# A nanobody against a DUF4180 domain

The target is a DUF4180 domain-containing protein from Alphaproteobacteria: MTHLETLHDTPVLVFEAEGPKLDEHSVNDVLSEAWSADATWLAIPLERLAPGFLDLKTRMAGEVIQKFTNYRVGVAFVGDVTPWTGASTSLRDFVRESNRGRAVWFVLDRAEFEARLADTCASAT

The starting binder is a nanobody of 117 residues: QVQLVESGGGLVQAGDSLRLSCAASGRTSSIEVMGWFRQAPGKERERVASIDLADGSTDYADSVKGRFTISRDNAKRTLYLQMNTLKPEDTAVYYCAARRFLRPSYWGQGTQVTVSS

Here is the predicted structure of the unmutated complex.
């Protein structure tokens, strides 16, 4: 389940914790939903990620994120990733580098996402 | 300040082909991805195909793979959708869309495609 919200003048498709899991097979449905809703960002809680998504050896995250990048849609993964980044240096580095960019974020909670979005909107003008 | 105008729709029989065109005008330099969407009566708008304007890579909905081909003529600022082996379930209003980096899309007004059995 999803709903559209406007956060800092940015249309965001917000994913609820209940619903289909995101993986390389379901990402096209997510993109269609985002484009149909005219969303420019997705906010996806960790509960919506398929098993293995945060395990870089599966390549699931890389494939899914590349799709969002190809469609110029931003994505924020919302939740505490420390259980995974504490177990994987590669994931920690990936999360850190993503968070330095403009379009793929790993944030602790909704408040952090909104703060980053507000900062990005101020810079884009 | 981008205008998208679709054309080429019509009434055809199952198995026929149609070619849709989308003419883009205005400030098109910031457009990075273009695509086709469709909306059948009583259904949500769904993605049909998209093309990345920088590298030419394409992506298709599973329901149209092998039958539809998206292409672009950069010199004419025109996006095409070649639709082969049309089926009644392809009946919809087809929309052209253009996307900028992290910004809402521009949309055309749509062109009706009706496929009779």
């Amino acid at each position: 389940m999803t709903h559209l919200e406007t956060l800092h003048d940015t249309p965001v498709l917000v994913f609820e914790a209940e619903g289909p899991k995101l993986d390389e097979h379901s990402v096209n449905d997510v993109l269609s939903e985002a484009w149909s809703a005219d969303a420019t960002w997705l906010a996806i809680p960790l509960e919506r990620l398929a098993p293995g998504f945060l395990d870089l050896k599966t390549r699931m995250a890389g494939e899914v994120i590349q799709k969002f990048t190809n469609y110029r849609v931003g994505v924020a993964f919302v939740g505490d990733v420390t259980p995974w980044t504490g177990a994987s240096t590669s994931l920690r580095d990936f999360v850190r580098e993503s968070n330095r960019g403009r379009a793929v974020w790993f944030v602790l909670d909704r408040a952090e996402f909104e703060a980053r979005l507000a900062d990005t909107c101020a810079s884009a003008t | 300040q981008v205008q998208l105008v679709e054309s080429g729709g019509g009434l055809v029989q199952a198995g026929d082909s149609l070619r849709l065109s989308c003419a883009a005008s205005g400030r098109t330099s910031s457009i990075e991805v273009m695509g086709w969407f469709r909306q059948a009566p009583g259904k949500e708008r769904e993605r049909v195909a998209s093309i990345d304007l920088a590298d030419g890579s394409t992506d298709y909905a599973d329901s149209v793979k092998g039958r539809f081909t998206i292409s672009r003529d950069n010199a004419k600022r025109t996006l095409y959708l070649q639709m082969n082996t049309l089926k009644p379930e392809d009946t919809a209003v087809y929309y052209c869309a253009a996307r900028r980096f992290l910004r809402p899309s521009y949309w055309g007004q749509g062109t009706q495609v009706t496929v009779s059995s």

Numbering runs sequentially along each chain and follows no antibody scheme. The site on the target combines helical residues, including W35, K67 and Y71, with loop residues, including D38, T40, R72, V73, R102 and A103. It thus offers aromatic surface bordered by charges. All structures and binding outcomes here are predictions, with no measurements behind them.

Each candidate is built on the best design so far, the incumbent, and compared with it.

## Around the target's Y71 and R72

In silico, R99D with R100K, both in CDR3, should lower affinity for the target. In the incumbent, R99 lies against the target's W35, R72 and V73 and hydrogen-bonds to its backbone at A39 and Y71, while R100 only grazes its R72. The candidate cannot be placed reliably on the target. Aspartate lacks arginine's reach and hydrogen-bond donors, which makes R99D the likelier cause, although neither mutation is tested alone.

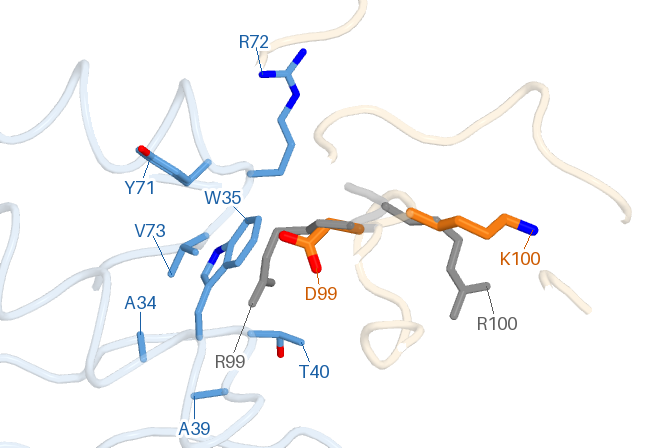
R99D and R100K are overlaid on the incumbent's pose near the target's W35, A39, Y71 and R72, with old side chains gray, new ones orange and target residues blue. Here and below, any dashes link polar atoms that lie close in one sampled model; the text follows the consensus of the predictions, so the two can differ.

For D59G, in CDR2, the predicted consequence for complex formation is a loss. D59 forms a salt bridge with the target's K67 and a hydrogen bond with its Y71. Glycine has no side chain to make either, and no dependable binding mode emerges.

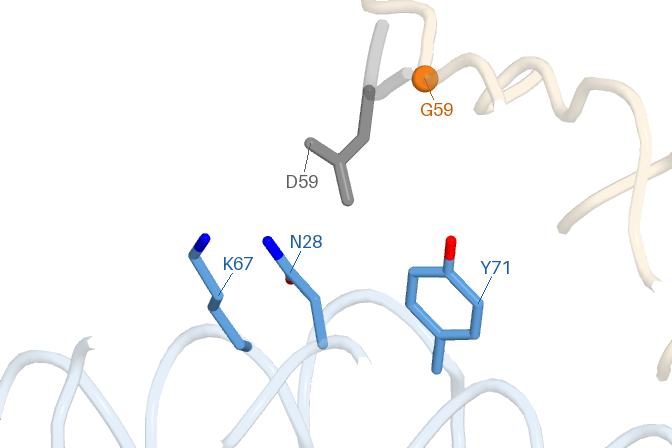
D59G is shown with the target's N28, K67 and Y71.

If D59A is introduced instead, the target is expected to find the binder a looser partner. The placement is again uncertain. Alanine avoids glycine's extra flexibility, so the missing carboxylate is the simplest explanation for both results.

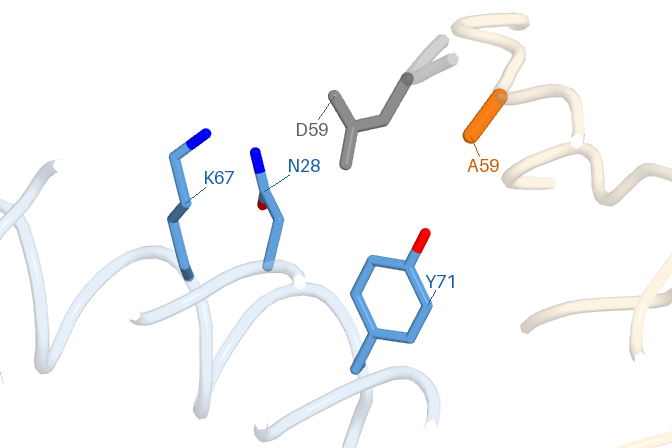
D59A is shown with the target's N28, K67 and Y71.

By computation, A54F should leave affinity about the same. A54, in CDR2, has no stable contact with the target, and the new ring only brushes the target's R72, apparently burying too little surface to matter. The binder's S105 gains a hydrogen bond to the target's W35, but the starting design remains the incumbent.

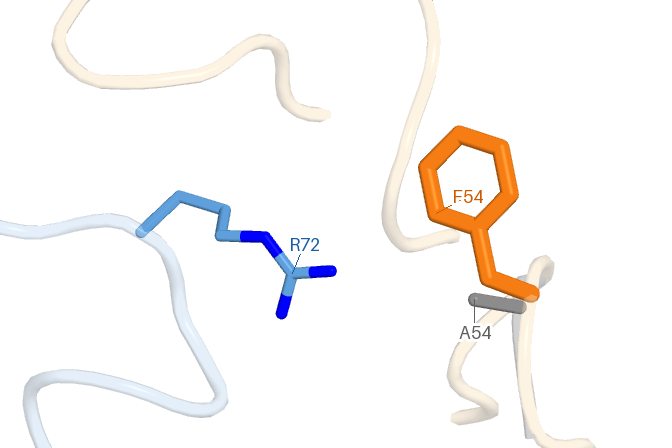
A54F is shown with the target's R72.

## CDR3 and the target's loops

The modelled effect of S105H on complex formation is a loss. S105 hydrogen-bonds through the backbone with the target's D38, a bond that histidine could in principle keep. The candidate yields no trustworthy structure of the complex, so the contacts leave the loss unexplained.

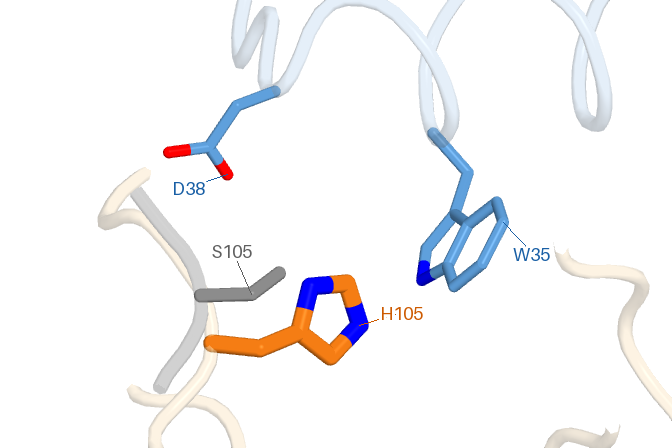
S105H is shown with the target's W35 and D38.

With L102Q built in, the binder is predicted to be a looser partner. L102 rests against the target's V73 and A103 and shares a main-chain hydrogen bond with its R72. Glutamine brings a polar amide to this nonpolar patch, a plausible cost, though its contacts cannot be resolved.

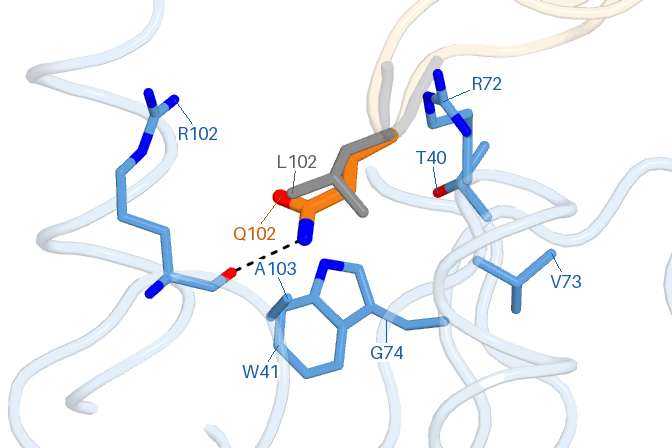
L102Q is shown with the target's R72, V73 and A103.

In silico, S50D with L102H should weaken binding. S50, in CDR2, touches and hydrogen-bonds to the target's Y71. Aspartate would put a charge against that ring, while histidine would present a flat, polar group to the target's V73 and A103. The complex is poorly defined, and either mutation could be responsible.

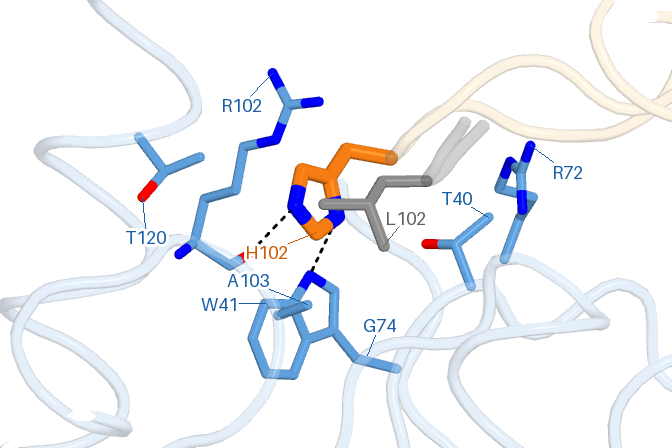
L102H is shown with the target's W41, R72, R102 and A103.

Pairing G35M with L102V brings a predicted loss in complex formation, again without a dependable placement. The binder's G35, in CDR1, lies just within reach of the target's W35, where methionine may not fit. Valine keeps position 102 nonpolar but shortens it. A preference for leucine's shape as well as its hydrophobicity would fit all the replacements so far, though only glutamine has been tested alone.

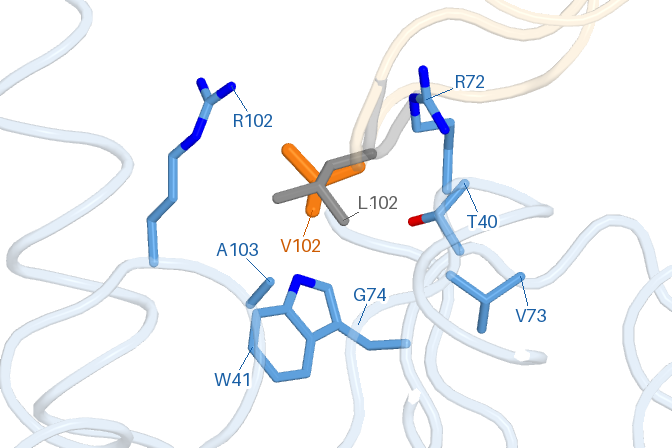
L102V is shown with the target's W41, V73 and A103.

If P104R is engineered into the binder, the target is predicted to find it a tighter partner. Proline contacts the target's T40, whereas arginine reaches its P11 and D38. A positive side chain may suit the neighborhood of that aspartate, although no salt bridge appears, and removing proline may let the loop resettle. Elsewhere, the binder's R47 gains contact with the target's N28, while F101 loses its packing and L102 its main-chain hydrogen bond with the target's R72. P104R is carried forward.

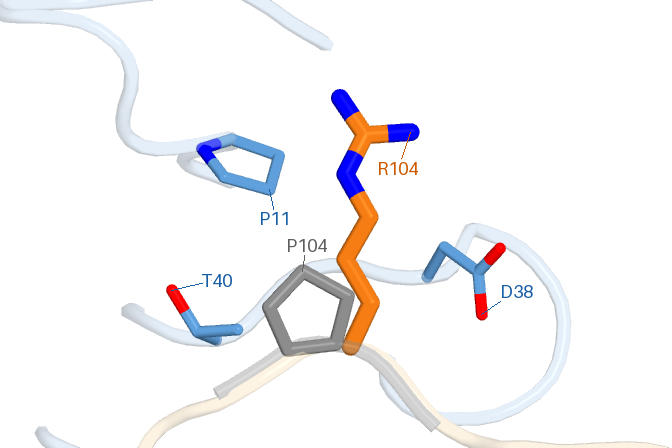
P104R is shown with the target's P11, D38 and T40.

## CDR1 and CDR3 around the target's W35 and R72

In the model, V33L should lower affinity relative to this new incumbent. V33, in CDR1, sits against the target's W35 and R72; leucine keeps W35 but trades R72 for Y71. The binder's F101 and L102 recover their contacts with R72, and its R45 gains a backbone hydrogen bond with the target's S36. However, the binder's R47 loses its packing against the target's N28 and its hydrogen bonds with N28 and S32, which may outweigh those gains.

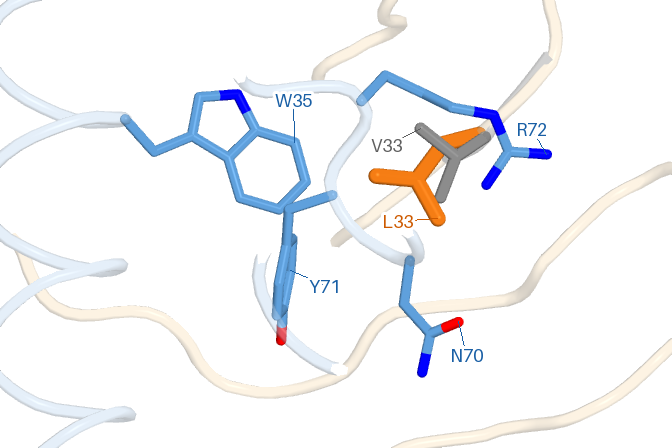
V33L is shown with the target's W35, Y71 and R72.

For F101L, the computed consequence for complex formation is a large gain. Phenylalanine at this CDR3 position leans on the target's R102, whereas leucine settles against its R72. The neighboring binder residue L102 loses contact with the target's V73. The smaller, branched side chain may fit better along the aliphatic stem of R72, though this modest exchange does not explain the size of the gain. The incumbent now carries F101L and P104R.

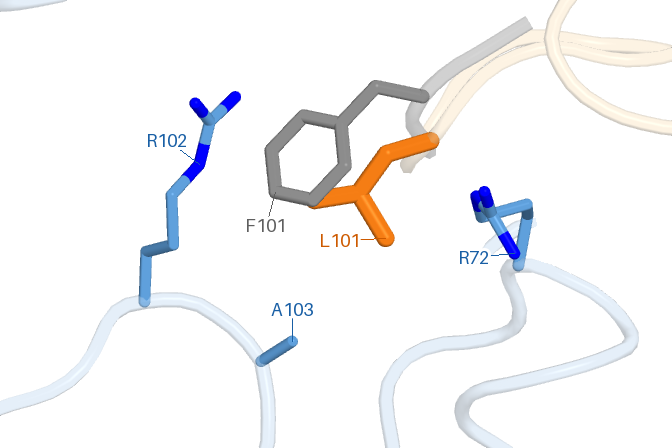
F101L is shown with the target's R72, R102 and A103.

If V33S is added, the binder is expected to become a far looser partner. Serine puts a small hydroxyl group where valine presents hydrocarbon to the target's W35 and R72, and no reliable arrangement of the complex results.

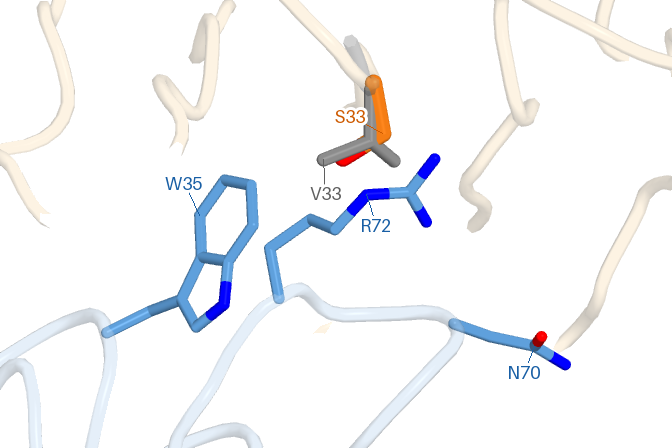
V33S is overlaid on the incumbent's pose beside the target's W35, N70 and R72.

In silico, V33A should lower affinity sharply. This candidate also lacks a well-defined binding mode. Since alanine is nonpolar, the shared problem is probably too little bulk against the target's W35 and R72.

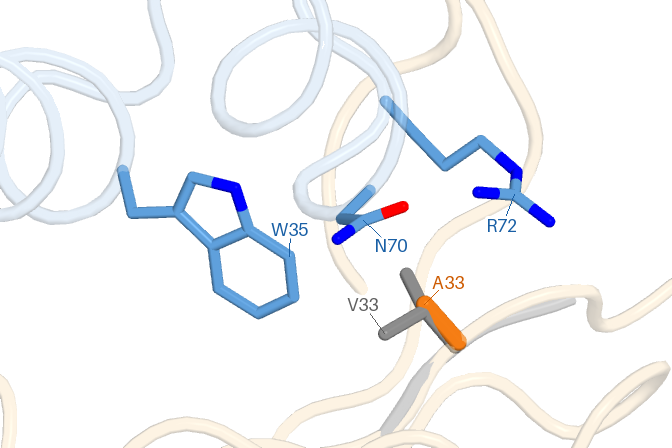
V33A is shown with the target's W35, N70 and R72.

The predicted effect of L102E on complex formation is a large loss. In this incumbent, L102 lies against the target's W41. Glutamate gives up that contact and merely skims the target's T40, R72, R102 and A103, forming no salt bridge with either arginine. The binder's R99 gains a hydrogen bond to the backbone of R72, evidently too little compensation. As with glutamine, a polar group seems a poor substitute for leucine.

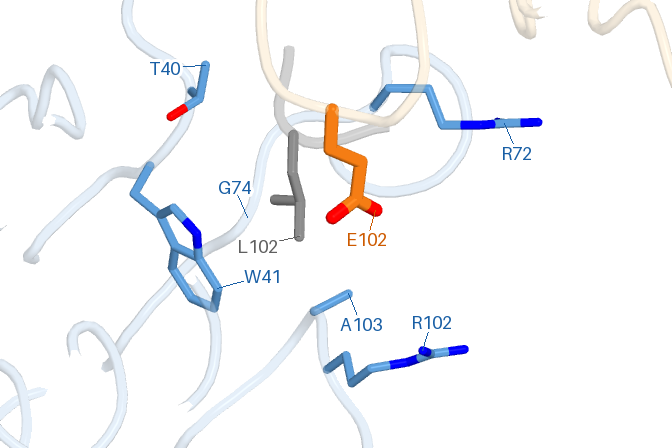
L102E is shown with the target's T40, W41, R72, R102 and A103.

With S105D in place, the target is predicted to find the binder a much looser partner. The incumbent's backbone hydrogen bond holds position 105 near the target's D38, so a second carboxylate could be repelled. The candidate's placement is unresolved, however, and histidine is also unfavorable here, so a need for serine's small size would better cover both cases.

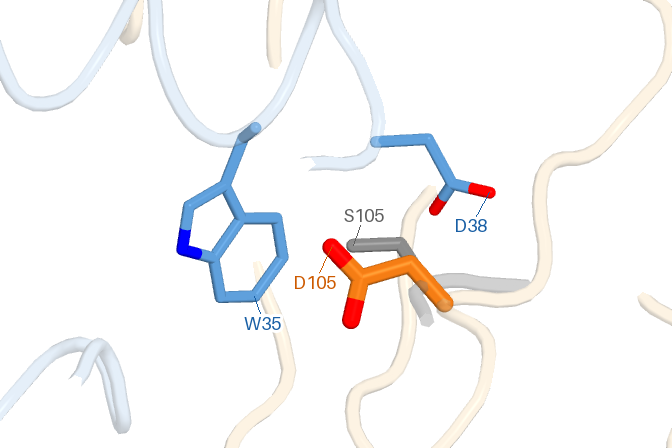
S105D is overlaid on the incumbent's pose beside the target's W35 and D38.

By computation, E32G should greatly reduce affinity. The binder's E32, in CDR1, forms a salt bridge with the target's R72, whereas glycine manages only a backbone hydrogen bond. The binder's L102 also regains its main-chain bond with that arginine, but these neutral interactions apparently cannot replace the charge pair.

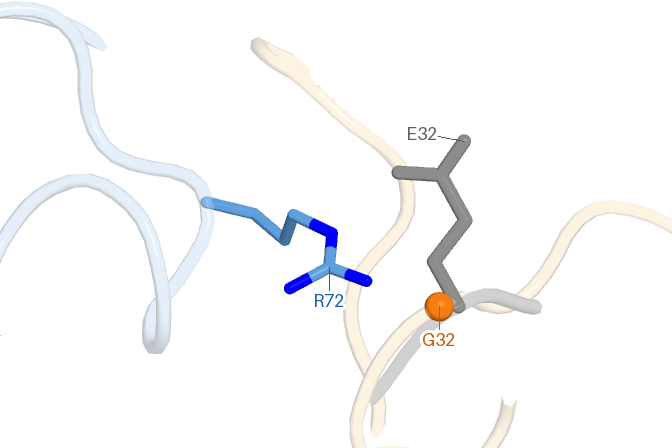
E32G is shown with the target's R72.

For V33L together with R100G, the modelled consequence for complex formation is a gain, and both are kept. L33 again contacts the target's W35 and Y71 in place of W35 and R72. G100 gives up arginine's slight touch on the target's R72 and has no lasting contact of its own. CDR3 rearranges its contacts: R99 hydrogen-bonds to the backbone of the target's R72, and R103 comes to lie against the target's T40 and R72. Meanwhile L101, L102 and R104 lose their packing against the target's R72, W41 and D38, respectively.

Glycine may free the loop, or relieve repulsion near R72. Yet R100G is never tested alone, and the unfavorable single V33L candidate predates F101L, so neither mutation can take the credit.

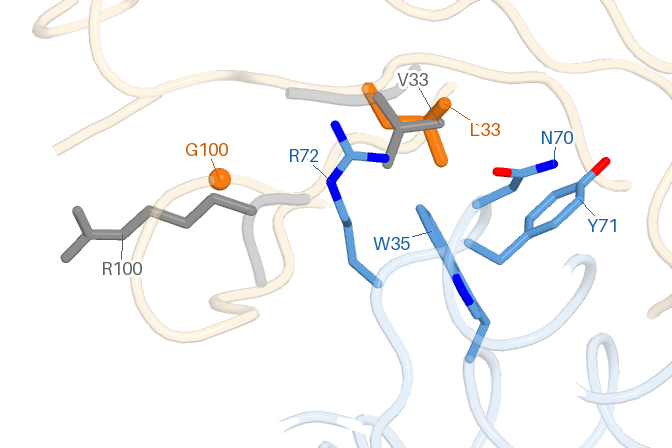
V33L and R100G are shown with the target's W35, Y71 and R72.

## The whole interface

The best design carries V33L, R100G, F101L and P104R. Its complex is modelled with confidence, and it is predicted to bind far better than the starting nanobody.

Its sequence is: QVQLVESGGGLVQAGDSLRLSCAASGRTSSIELMGWFRQAPGKERERVASIDLADGSTDYADSVKGRFTISRDNAKRTLYLQMNTLKPEDTAVYYCAARGLLRRSYWGQGTQVTVSS

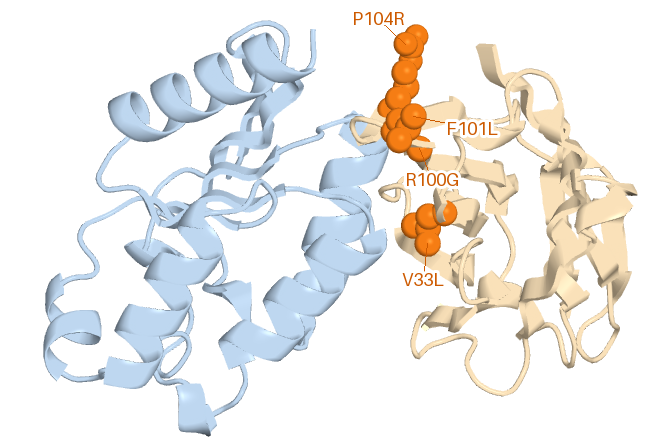
The whole final complex is shown with the target pale blue, the binder pale orange and the side chains that differ from the start as orange spheres.

The predictions favor a binder that surrounds the target's W35 with nonpolar surface and meets its basic residues with carboxylates. In the final model, the binder's L33, F37, A97, R99 and W107 pack around W35. Its E32 and D52 pair with the target's R72, its D59 pairs with the target's K67, and its S50 and D59 hydrogen-bond to the target's Y71. The binder's R99 and R103 combine packing with hydrogen bonds to the target's backbone, while its R47 engages the target's N28, S32 and Y71.

Among the binder positions varied, the predictions favor acids at 32 and 59, leucine over phenylalanine at 101, and arginine over proline at 104. Position 33 suits a branched hydrophobic residue: valine, or leucine in the company of G100 and L101. They also favor keeping L102 and S105, although these, like L101 and R104, are not among the final model's main contacts.

They disfavor shrinking position 33, removing the acid at 32 or 59, making 102 polar or charged, and placing histidine or aspartate at 105. Aspartate at 50 or 99 and methionine at 35 also look unfavorable, though that evidence comes only from paired mutations.